# Nanobody variants against molybdopterin-guanine dinucleotide biosynthesis protein A

Target, molybdopterin-guanine dinucleotide biosynthesis protein A from Aliiglaciecola: MTVETLPLVSTLGVILAGGRSSRMGVDKSTLQLSGASFLEQAIKRFSELGISNYVISSNRIDGALTDRLPQIGPLGALDALMHRADRLVGVDSIVVVPIDMPLFPADGIKQLCEYGNEKQTSCYYQNHPMPFFIWLDACFAQILTKQIDAGILSVRALLEKLSAKELKYVNDQQRQNSFFNVNTPEQMQQIQSWLQN

Starting nanobody, numbered sequentially along the chain: QVQLVESGGGLVQPGGSLRLSCAASGFISNIRSEGWYRQAPGKQRELVARFVLAGLKFYADSVKGRFTISGDNAKNTVYLQMNSLKPEDTAVYYCNAITVSRTSGGQRLTYWGQGTQVTVSS

Modelled complex:
């Protein structure tokens, strides 16, 4: 009989890179800020955290995790992942981040992962269902499937069914606009204005 | 500590079946997942089948449709039903358990049984 000490609990990153901005007519994953695409910046934040195991969820990017079911929103990425048991071997938890929050800091992702893994519980920031952390327990797939079958597609409803913990997000001058979404040209201009100041 | 004891190995002809058992004992409350690996002479140990989180089961491509992993919670036992056995299935089969401590810090450990020989030969 042998015992091996493995690394601490393993978190799989999930980058939500799907969808076009209908108001911008482009694939959000290709939008540029400060010399890098939104997708490249999301990957970089995982690298800064030592999260080397991740999937990119998109119906348009070659090699990405693609939805199995049409038009179910962010839950489509989770559904697709639950049909990839090969990607879940050795995984204890997932952290899900959208690409349309280019100002969300790596520290904010780190806090979700540290709290969620330490407490072995799902969690998210108060009033902001994105990004979020899922502690994968035995009933997660059942809860997800039931919710999709019932047509309840919101991430907030899923987090409630999982009894996810709300964390307070401390806004300071460096974190002031962390949750800002980019869905329109005006919003893109707004971010560029903030970075000039 | 967790102890894992495999049984059910043996000699079988091609096309035959065997059922392996893995009984877990000791400090079993922290077991997060269990699985089966195998190692043929001169080869690296490879994953055959395992429970993954959220109720999923993983199977290596080489055994899909022929092998089934299952469990009996009342007996703390995991099984590997092996059907349509082939000579290339010949290996020592190891039970594996991964534990995650429920206390703060979430220490993760892997436990191995001693192995049980499966030989598929005419």
């Amino acid at each position: 009989m042998t015992v091996e000490t493995l690394p601490l609990v393993s978190t799989l990153g999930v980058i939500l890179a799907g969808g076009r901005s209908s108001r911008m007519g482009v694939d959000k994953s290709t939008l540029q800020l400060s010399g890098a695409s939104f997708l490249e910046q999301a990957i970089k934040r995982f690298s800064e955290l030592g999260i080397s195991n991740y999937v990119i969820s998109s119906n348009r990017i070659d090699g990405a995790l693609t939805d199995r079911l049409p038009q179910i929103g962010p839950l489509g990425a989770l559904d697709a992942l639950m049909h990839r048991a090969d990607r879940l071997v050795g995984v204890d938890s997932i952290v899900v981040v959208p690409i349309d929050m280019p100002l969300f800091p790596a520290d904010g992702i780190k806090q979700l992962c540290e709290y969620g893994n330490e407490k072995q519980t799902s969690c998210y920031y108060q009033n902001h269902p994105m990004p979020f952390f899922i502690w994968l327990d035995a009933c997660f797939a059942q809860i997800l499937t039931k919710q999709i079958d019932a047509g309840i597609l919101s991430v907030r409803a899923l987090l409630e069914k999982l009894s996810a913990k709300e964390l307070k997000y401390v806004n300071d001058q460096q974190r002031q606009n962390s949750f800002f979404n980019v869905n329109t040209p005006e919003q893109m201009q707004q971010i560029q204005s903030w970075l000039q100041n | 500590q967790v102890q894992l004891v495999e049984s059910g190995g043996g000699l079988v002809q091609p096309g035959g079946s065997l059922r392996l058992s893995c009984a877990a004992s000791g400090f079993i409350s922290n077991i997060r997942s269990e699985g089966w690996y195998r190692q043929a002479p001169g080869k690296q140990r490879e994953l055959v089948a395992r429970f993954v989180l959220a109720g999923l089961k993983f199977y290596a491509d080489s055994v899909k449709g022929r092998f089934t992993i299952s469990g009996d919670n009342a007996k703390n036992t995991v099984y590997l039903q092996m059907n349509s056995l082939k000579p290339e299935d010949t290996a020592v089969y190891y039970c594996n358990a991964i534990t995650v401590s429920r206390t703060s810090g979430g220490q993760r450990l892997t436990y191995w049984g001693q192995g049980t020989q499966v030989t598929v030969s005419s």

All structures and binding changes here come from a model's prediction for each variant, not from measurement.

## CDR3 and CDR2 at the target surface

Is G105E+Y111R, in the binder's CDR3, expected to be affinity-enhancing or affinity-reducing?

Result: Expected to be strongly reducing. In the template (the best design so far, here the starting one), Y111 rests on target V3, and G105 only grazes target L8 and E118. The variant has no reliable docked structure. Glutamate may repel E118, or arginine may suit the hydrophobic valine poorly. The template stays.

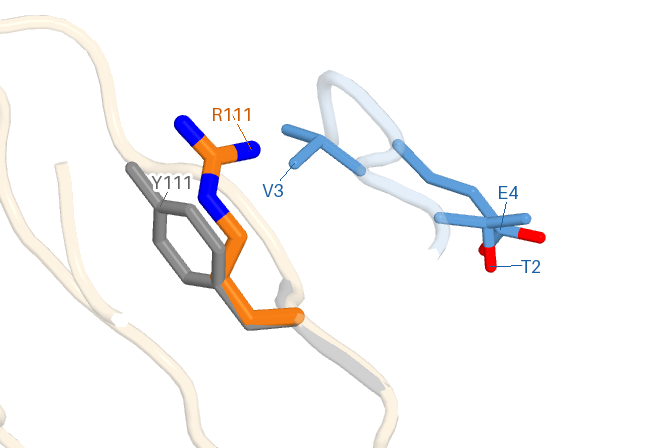
Y111R laid onto the template's pose near target T2, V3 and E4, with the old side chain gray, the new one orange and target residues blue. These views use one predicted model apiece and draw its polar contacts as dashes; the text goes by what most predictions agree on, which may be fewer bonds.

Is the predicted effect of K57I+F58E, in CDR2, on affinity positive, negative, or null?

Result: Strongly negative. Binder K57 hardly meets the target, but F58 covers target A85, D86 and V89. The model cannot place the variant with confidence. Replacing an aromatic ring with an acid beside D86 is a plausible cause, though K57I may contribute.

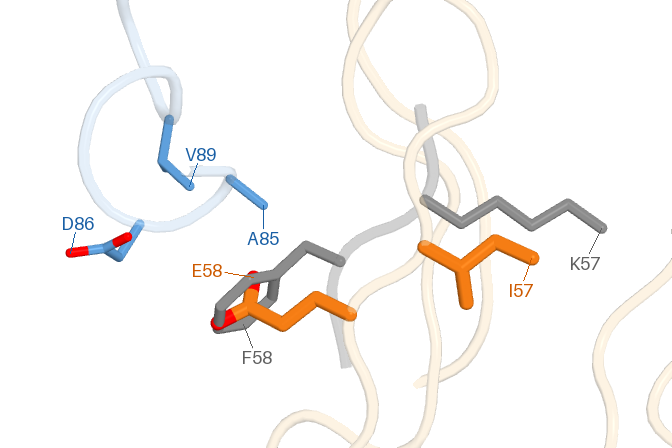
K57I and F58E near target A85, D86 and V89.

Suppose G106P+Q107R were present in CDR3. Would the model make this a poorer binder?

Result: No, a better one. Binder G106 only skims target V9 and Q120, whereas P106 forms a backbone hydrogen bond with V9 and packs against V9, N117 and E118. Q107 has no lasting contact, while R107 brushes target residues 6 to 9. Proline may hold the loop in a fitting shape, although the changes are not separated here. Both enter the template.

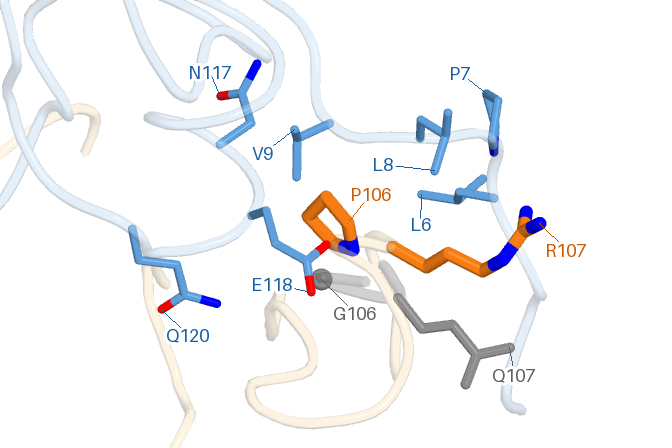
G106P and Q107R beside target L6 to V9, N117, E118 and Q120.

## CDR3 along the target's N-terminal stretch

Say whether A54T+R108G, in CDR2 and CDR3 respectively, is predicted to hurt or help binding.

Result: It hurts badly. Binder R108 forms a salt bridge with target D92, hydrogen-bonds to the backbones of L6 and G90, and packs against these residues and V9. Glycine has no side chain for that work, and no dependable pose emerges. Threonine could also crowd the spot where binder A54 meets target A138.

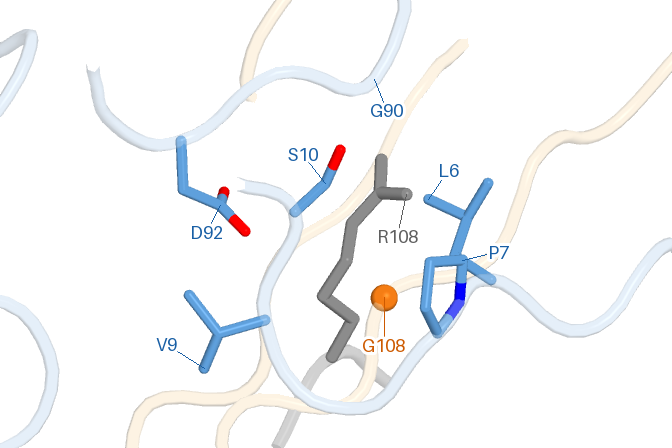
R108G near target L6, V9, G90 and D92.

In the prediction, does the P106W+L109K variant, changed twice in CDR3, hold the target more tightly?

Result: Seemingly not; its grip loosens greatly. Binder W106 hydrogen-bonds to target E118 and lies against Q120, but gives up proline's backbone bond and packing with V9. K109 leaves target T5, where leucine rested, and only grazes E4. Binder S101 also loses its bond to target Q120. The bulky ring may unseat the loop, with the lysine's share unclear.

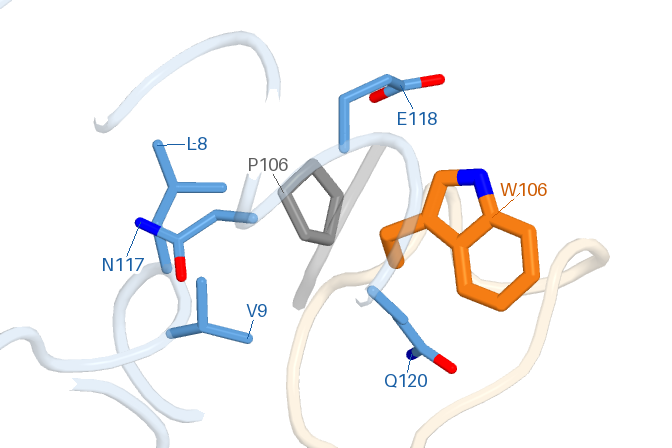
P106W among target L8, V9, N117, E118 and Q120.

What does R108N alone do to predicted binding?

Result: It impairs binding severely. The model finds no convincing complex, and this time the loss belongs to binder position 108 alone. Asparagine can form hydrogen bonds, but it is short and neutral, so it probably cannot replace arginine's reach to target G90 or its charge pairing with D92.

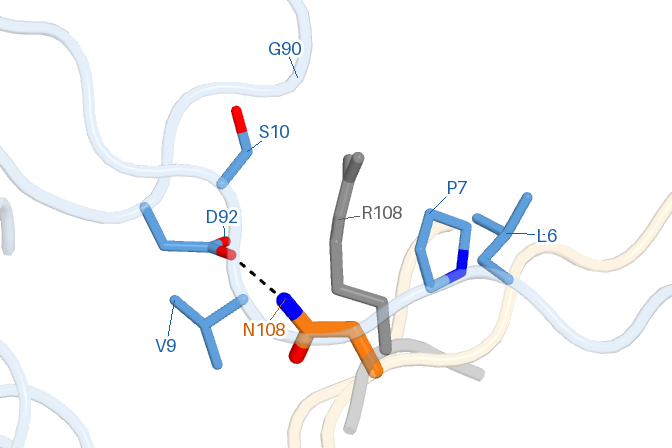
R108N near target L6, G90 and D92.

Is L109Y, in CDR3, expected to raise or lower affinity?

Result: Expected to do neither. Binder Y109 gives up leucine's packing on target T5 and just brushes E4. Elsewhere, binder L56 gains contact with target M82, and G105 a hydrogen bond to E118. The T5 contact appears dispensable, or is offset by these gains. The template keeps leucine.

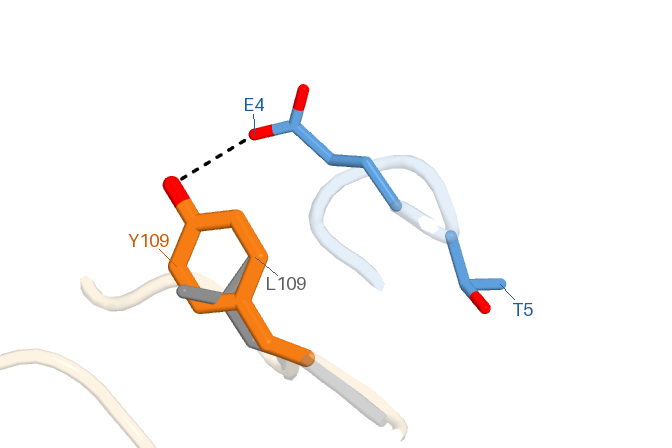
L109Y beside target E4 and T5.

Is the computed effect of R32N+R108K, in CDR1 and CDR3, positive, negative, or null?

Result: Strongly negative. Binder K108 retains the salt bridge to target D92 and the bonds to L6 and G90, though its packing shifts. R32 has its own salt bridge to D92, bonds to the backbones of D92 and L136, and lies against W135; N32 keeps none of this. That points toward position 32, without showing that lysine at 108 is harmless.

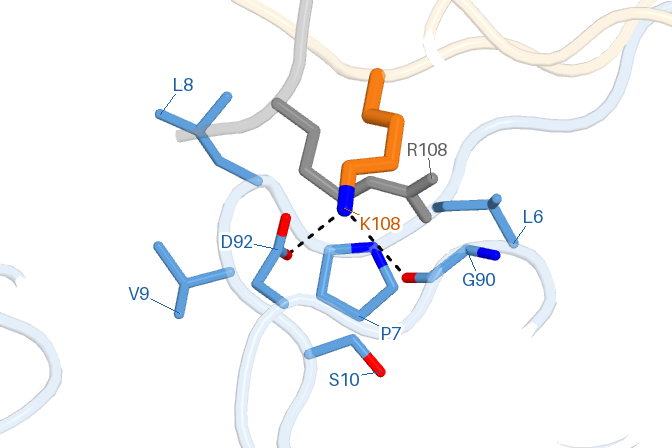
R108K near target L6, L8, G90 and D92.

Suppose the binder carried A54S+R108I. Would its predicted binding be poorer?

Result: Yes, far poorer. No trustworthy pose remains. Isoleucine offers hydrophobic bulk but neither the charge for target D92 nor a side-chain donor for G90. Serine adds a small polar group where binder A54 touches target A138, and its effect cannot be read separately.

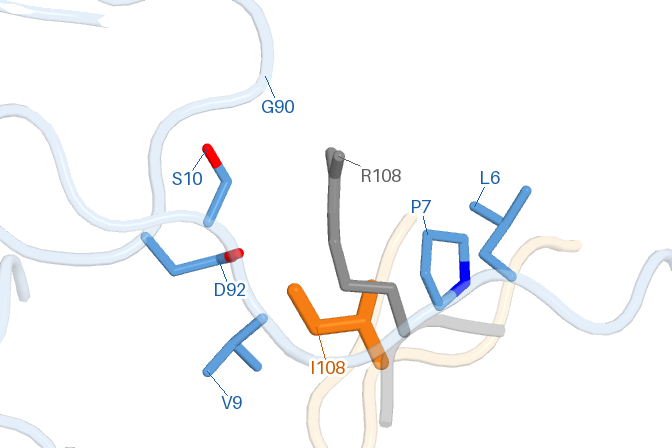
R108I laid onto the template's pose near target L6, G90 and D92.

Does R107N+R108E, in CDR3, hurt or help binding in the model?

Result: It hurts severely. Binder R107 has only light contacts with target residues 6 to 9, while R108E puts a negative charge where arginine pairs with target D92. The variant cannot be docked reliably. Repulsion may add to the lost salt bridge, though neutral asparagine at 108 already brings a large predicted loss.

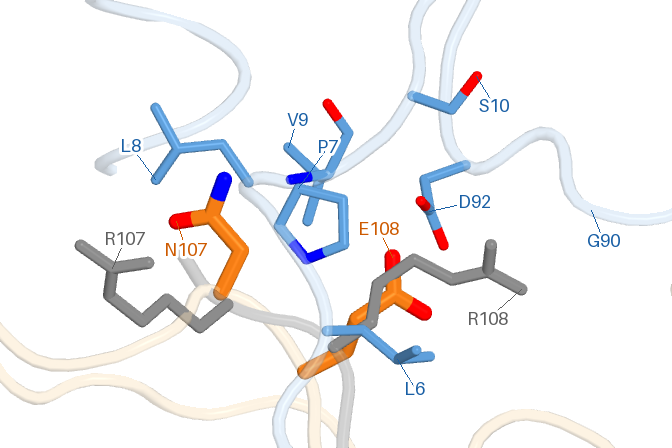
R107N and R108E laid onto the template's pose near target L6 to S10, G90 and D92.

## CDR1 and CDR2 around target L136

Is the L53P variant, changed in CDR2, predicted to hold on more tightly?

Result: Seemingly yes. Binder L53 packs against target M82 and L136, and proline keeps only L136. Neighboring A54, however, leaves target A138 to pack on M82 and L136 and forms a backbone hydrogen bond with D137. Proline's restricted backbone seems to reposition CDR2 against this target loop. L53P joins the template.

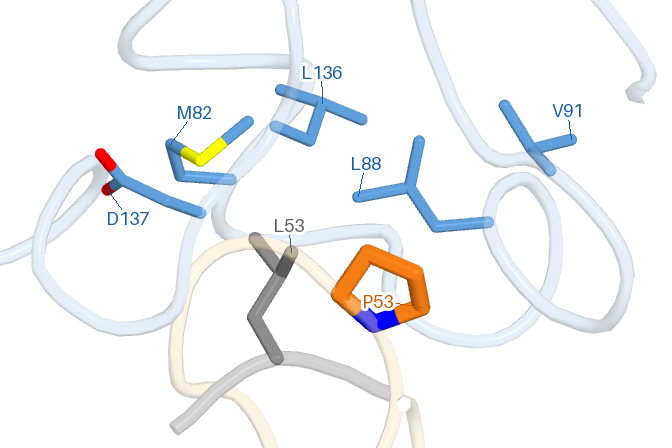
L53P near target M82, L88, V91, L136 and D137.

What does R32L, in CDR1, do to computed binding?

Result: It greatly impairs binding. Binder L32 makes no steady contact, so the salt bridge to target D92, the bonds to the D92 and L136 backbones, and the packing on W135 all disappear. New backbone bonds from CDR2 to target L136 and A138 do not compensate. This site appears to need arginine's length and charged tip.

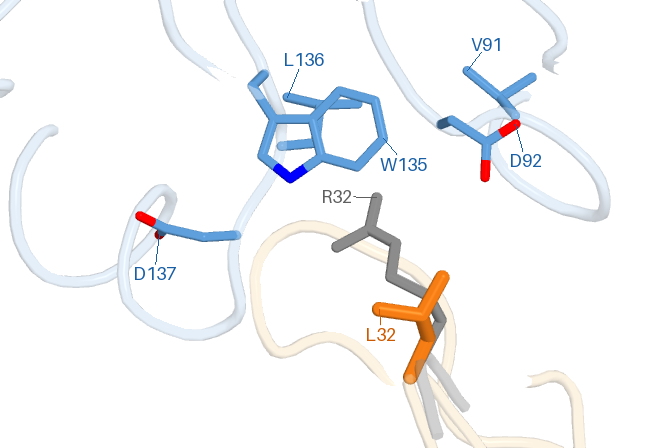
R32L near target V91, D92, W135, L136 and D137.

Is V52L+S104P, in CDR2 and CDR3, expected to enhance or reduce affinity?

Result: Expected to enhance it. Binder L52 keeps valine's contacts with target L88 and V89 and also reaches A85, plausibly filling this hydrophobic patch better. P104 just grazes target E118, where serine has no stable contact. Binder P53 gains backbone bonds to target D137 and A138, while A54 loses its bond to D137. Neither change is tested alone, and both enter the template.

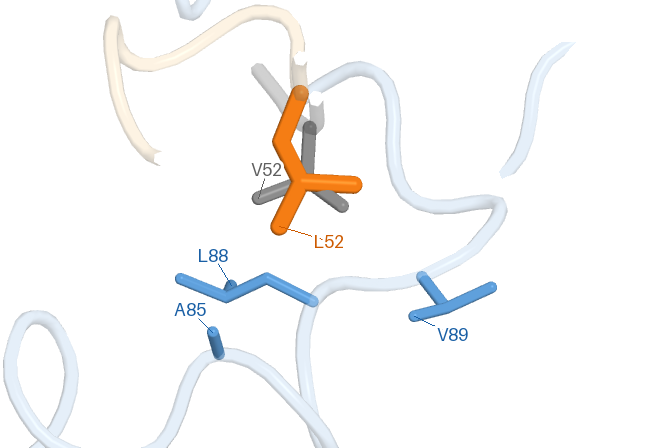
V52L against target A85, L88 and V89.

## The CDR loops from the target's N-terminus to A138

Is the modelled effect of G55D+F58I, in CDR2, on affinity positive, negative, or null?

Result: Strongly negative. Binder I58 touches the same target A85, D86 and V89 as phenylalanine, though with less surface to offer. G55 lies lightly against target D137 and A138, and D55 grazes only A138. Binder P53 loses both backbone bonds, and framework L47 loses target V89. Aspartate may distort the loop or repel D137, but either change could be responsible.

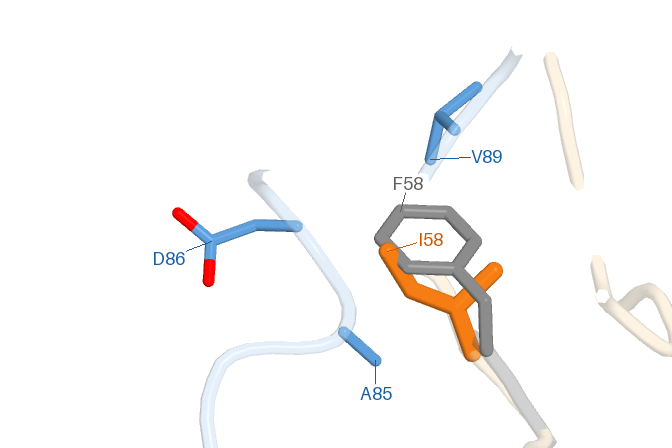
F58I against target A85, D86 and V89.

With G55Y+R107Y, in CDR2 and CDR3, would the binder be predicted to bind more poorly?

Result: Yes, more poorly. Binder Y55 packs on target A138, but the backbone bonds from P53 to target D137 and A138, and from A54 to A141, are lost. R107 by now rests on target P7 and L8, and tyrosine keeps only L8. The added contact at 55 may come at the cost of the loop's fit.

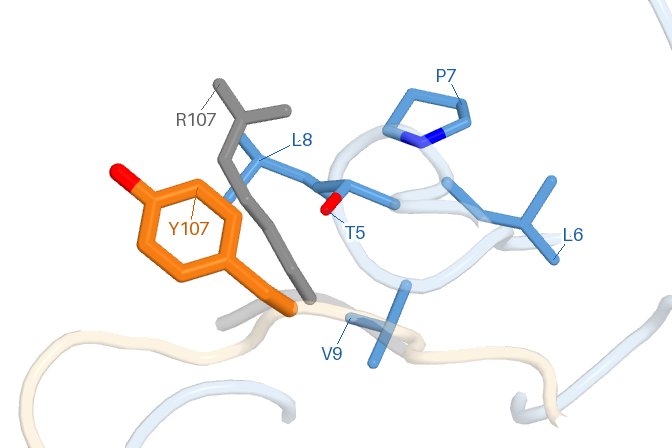
R107Y beside target T5 to V9.

Say whether G55V+R107I, at the same two positions, is expected to hurt or help binding.

Result: It hurts badly. Binder V55 packs on target A138, while I107 leaves P7 and hardly reaches L8. P53 again loses both backbone bonds. Aspartate, tyrosine and valine at 55 all coincide with that loss, suggesting that CDR2 needs glycine's backbone freedom, although each comes with a second change.

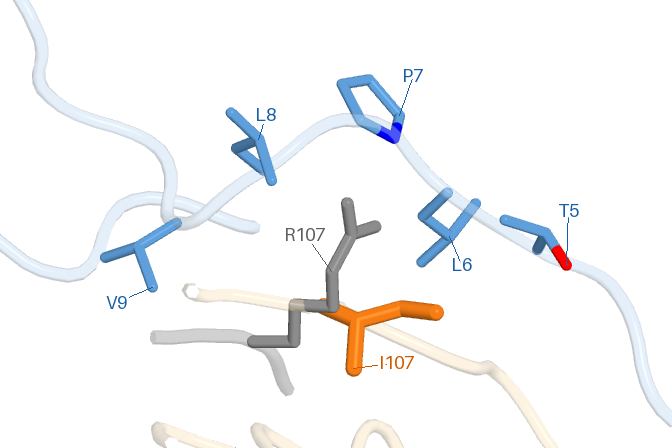
R107I beside target T5 to V9.

Does the P106D variant, changed in CDR3, grip the target more tightly in the model?

Result: Seemingly not; its grip loosens. Binder D106 only brushes target L8, losing the backbone bond to V9 and the packing on V9, N117 and E118. Binder V100 and R107 also lose contact with target V9 and P7, respectively. Glycine, tryptophan and aspartate all lack the V9 bond, which supports a shaping role for proline.

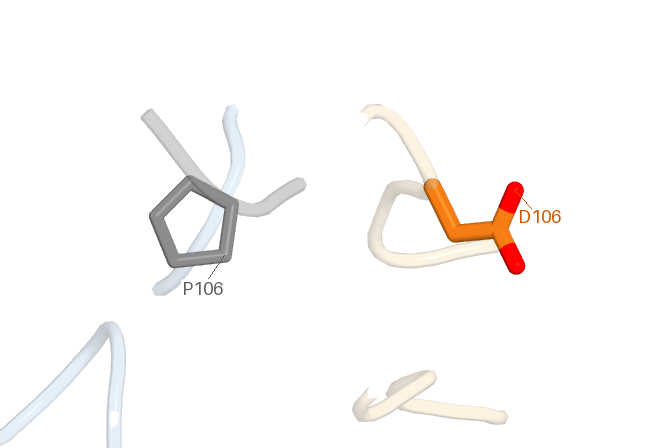
P106D, with the old binder laid onto the new pose and no target residue close enough to be drawn.

What does R32A+G55K, in CDR1 and CDR2, do to predicted binding?

Result: It impairs binding severely. The model gives no credible docked structure. Alanine cannot supply binder R32's links to target D92, W135 and L136, and lysine replaces the glycine beside target D137 and A138. Losing R32 could be enough, as R32L suggests, but G55K may add to the loss.

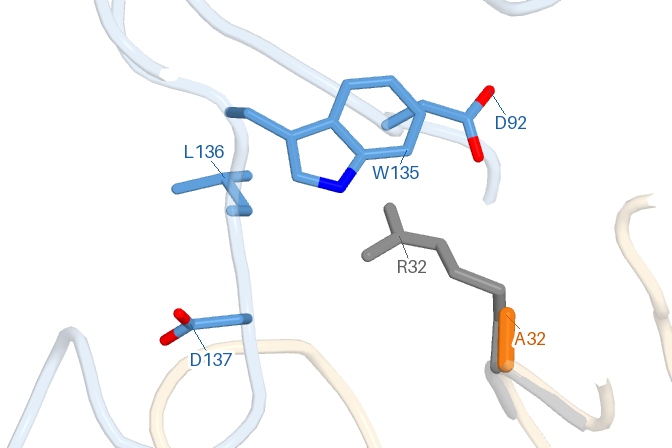
R32A laid onto the template's pose near target D92, W135, L136 and D137.

## What the target wants from a binder

The best design carries V52L+L53P+S104P+G106P+Q107R. It is predicted to bind far better than the starting nanobody, and its interface is modelled with confidence.

Final sequence: QVQLVESGGGLVQPGGSLRLSCAASGFISNIRSEGWYRQAPGKQRELVARFLPAGLKFYADSVKGRFTISGDNAKNTVYLQMNSLKPEDTAVYYCNAITVSRTPGPRRLTYWGQGTQVTVSS

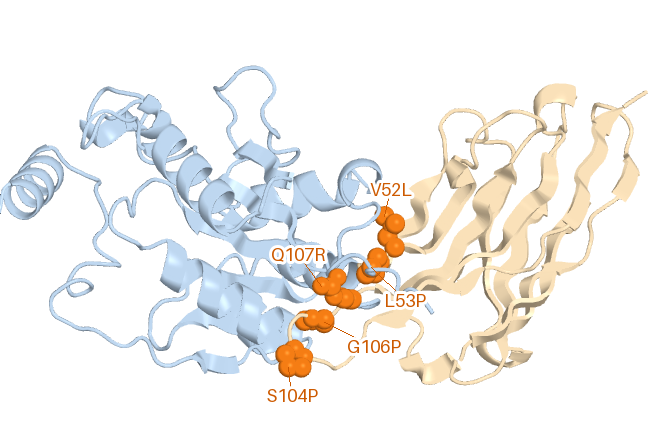
The whole final complex, with the target pale blue, the binder pale orange and the side chains that differ from the start as orange spheres.

The predictions favor arginine at binder positions 32 and 108. Both pair with target D92 and hydrogen-bond to nearby backbone, and a single replacement of either brings a large predicted loss.

They favor hydrophobic side chains over target A85, L88 and V89, supplied by binder L52 and F58, with framework L47 alongside. They also favor loops that meet the target backbone to backbone: binder P53 bonds to target D137 and A138, A54 to A141, and P106 to V9. Glycine at 55 appears to support the CDR2 arrangement. The support for L52, F58, G55, P104 and R107 comes only from paired changes, while position 109 accepts leucine or tyrosine.

The predictions argue against short or uncharged replacements for the two arginines at target D92, and against giving up proline at 106. More tentatively, they argue against side chains at 55 and acidic groups beside target D86, D92, E118 or D137.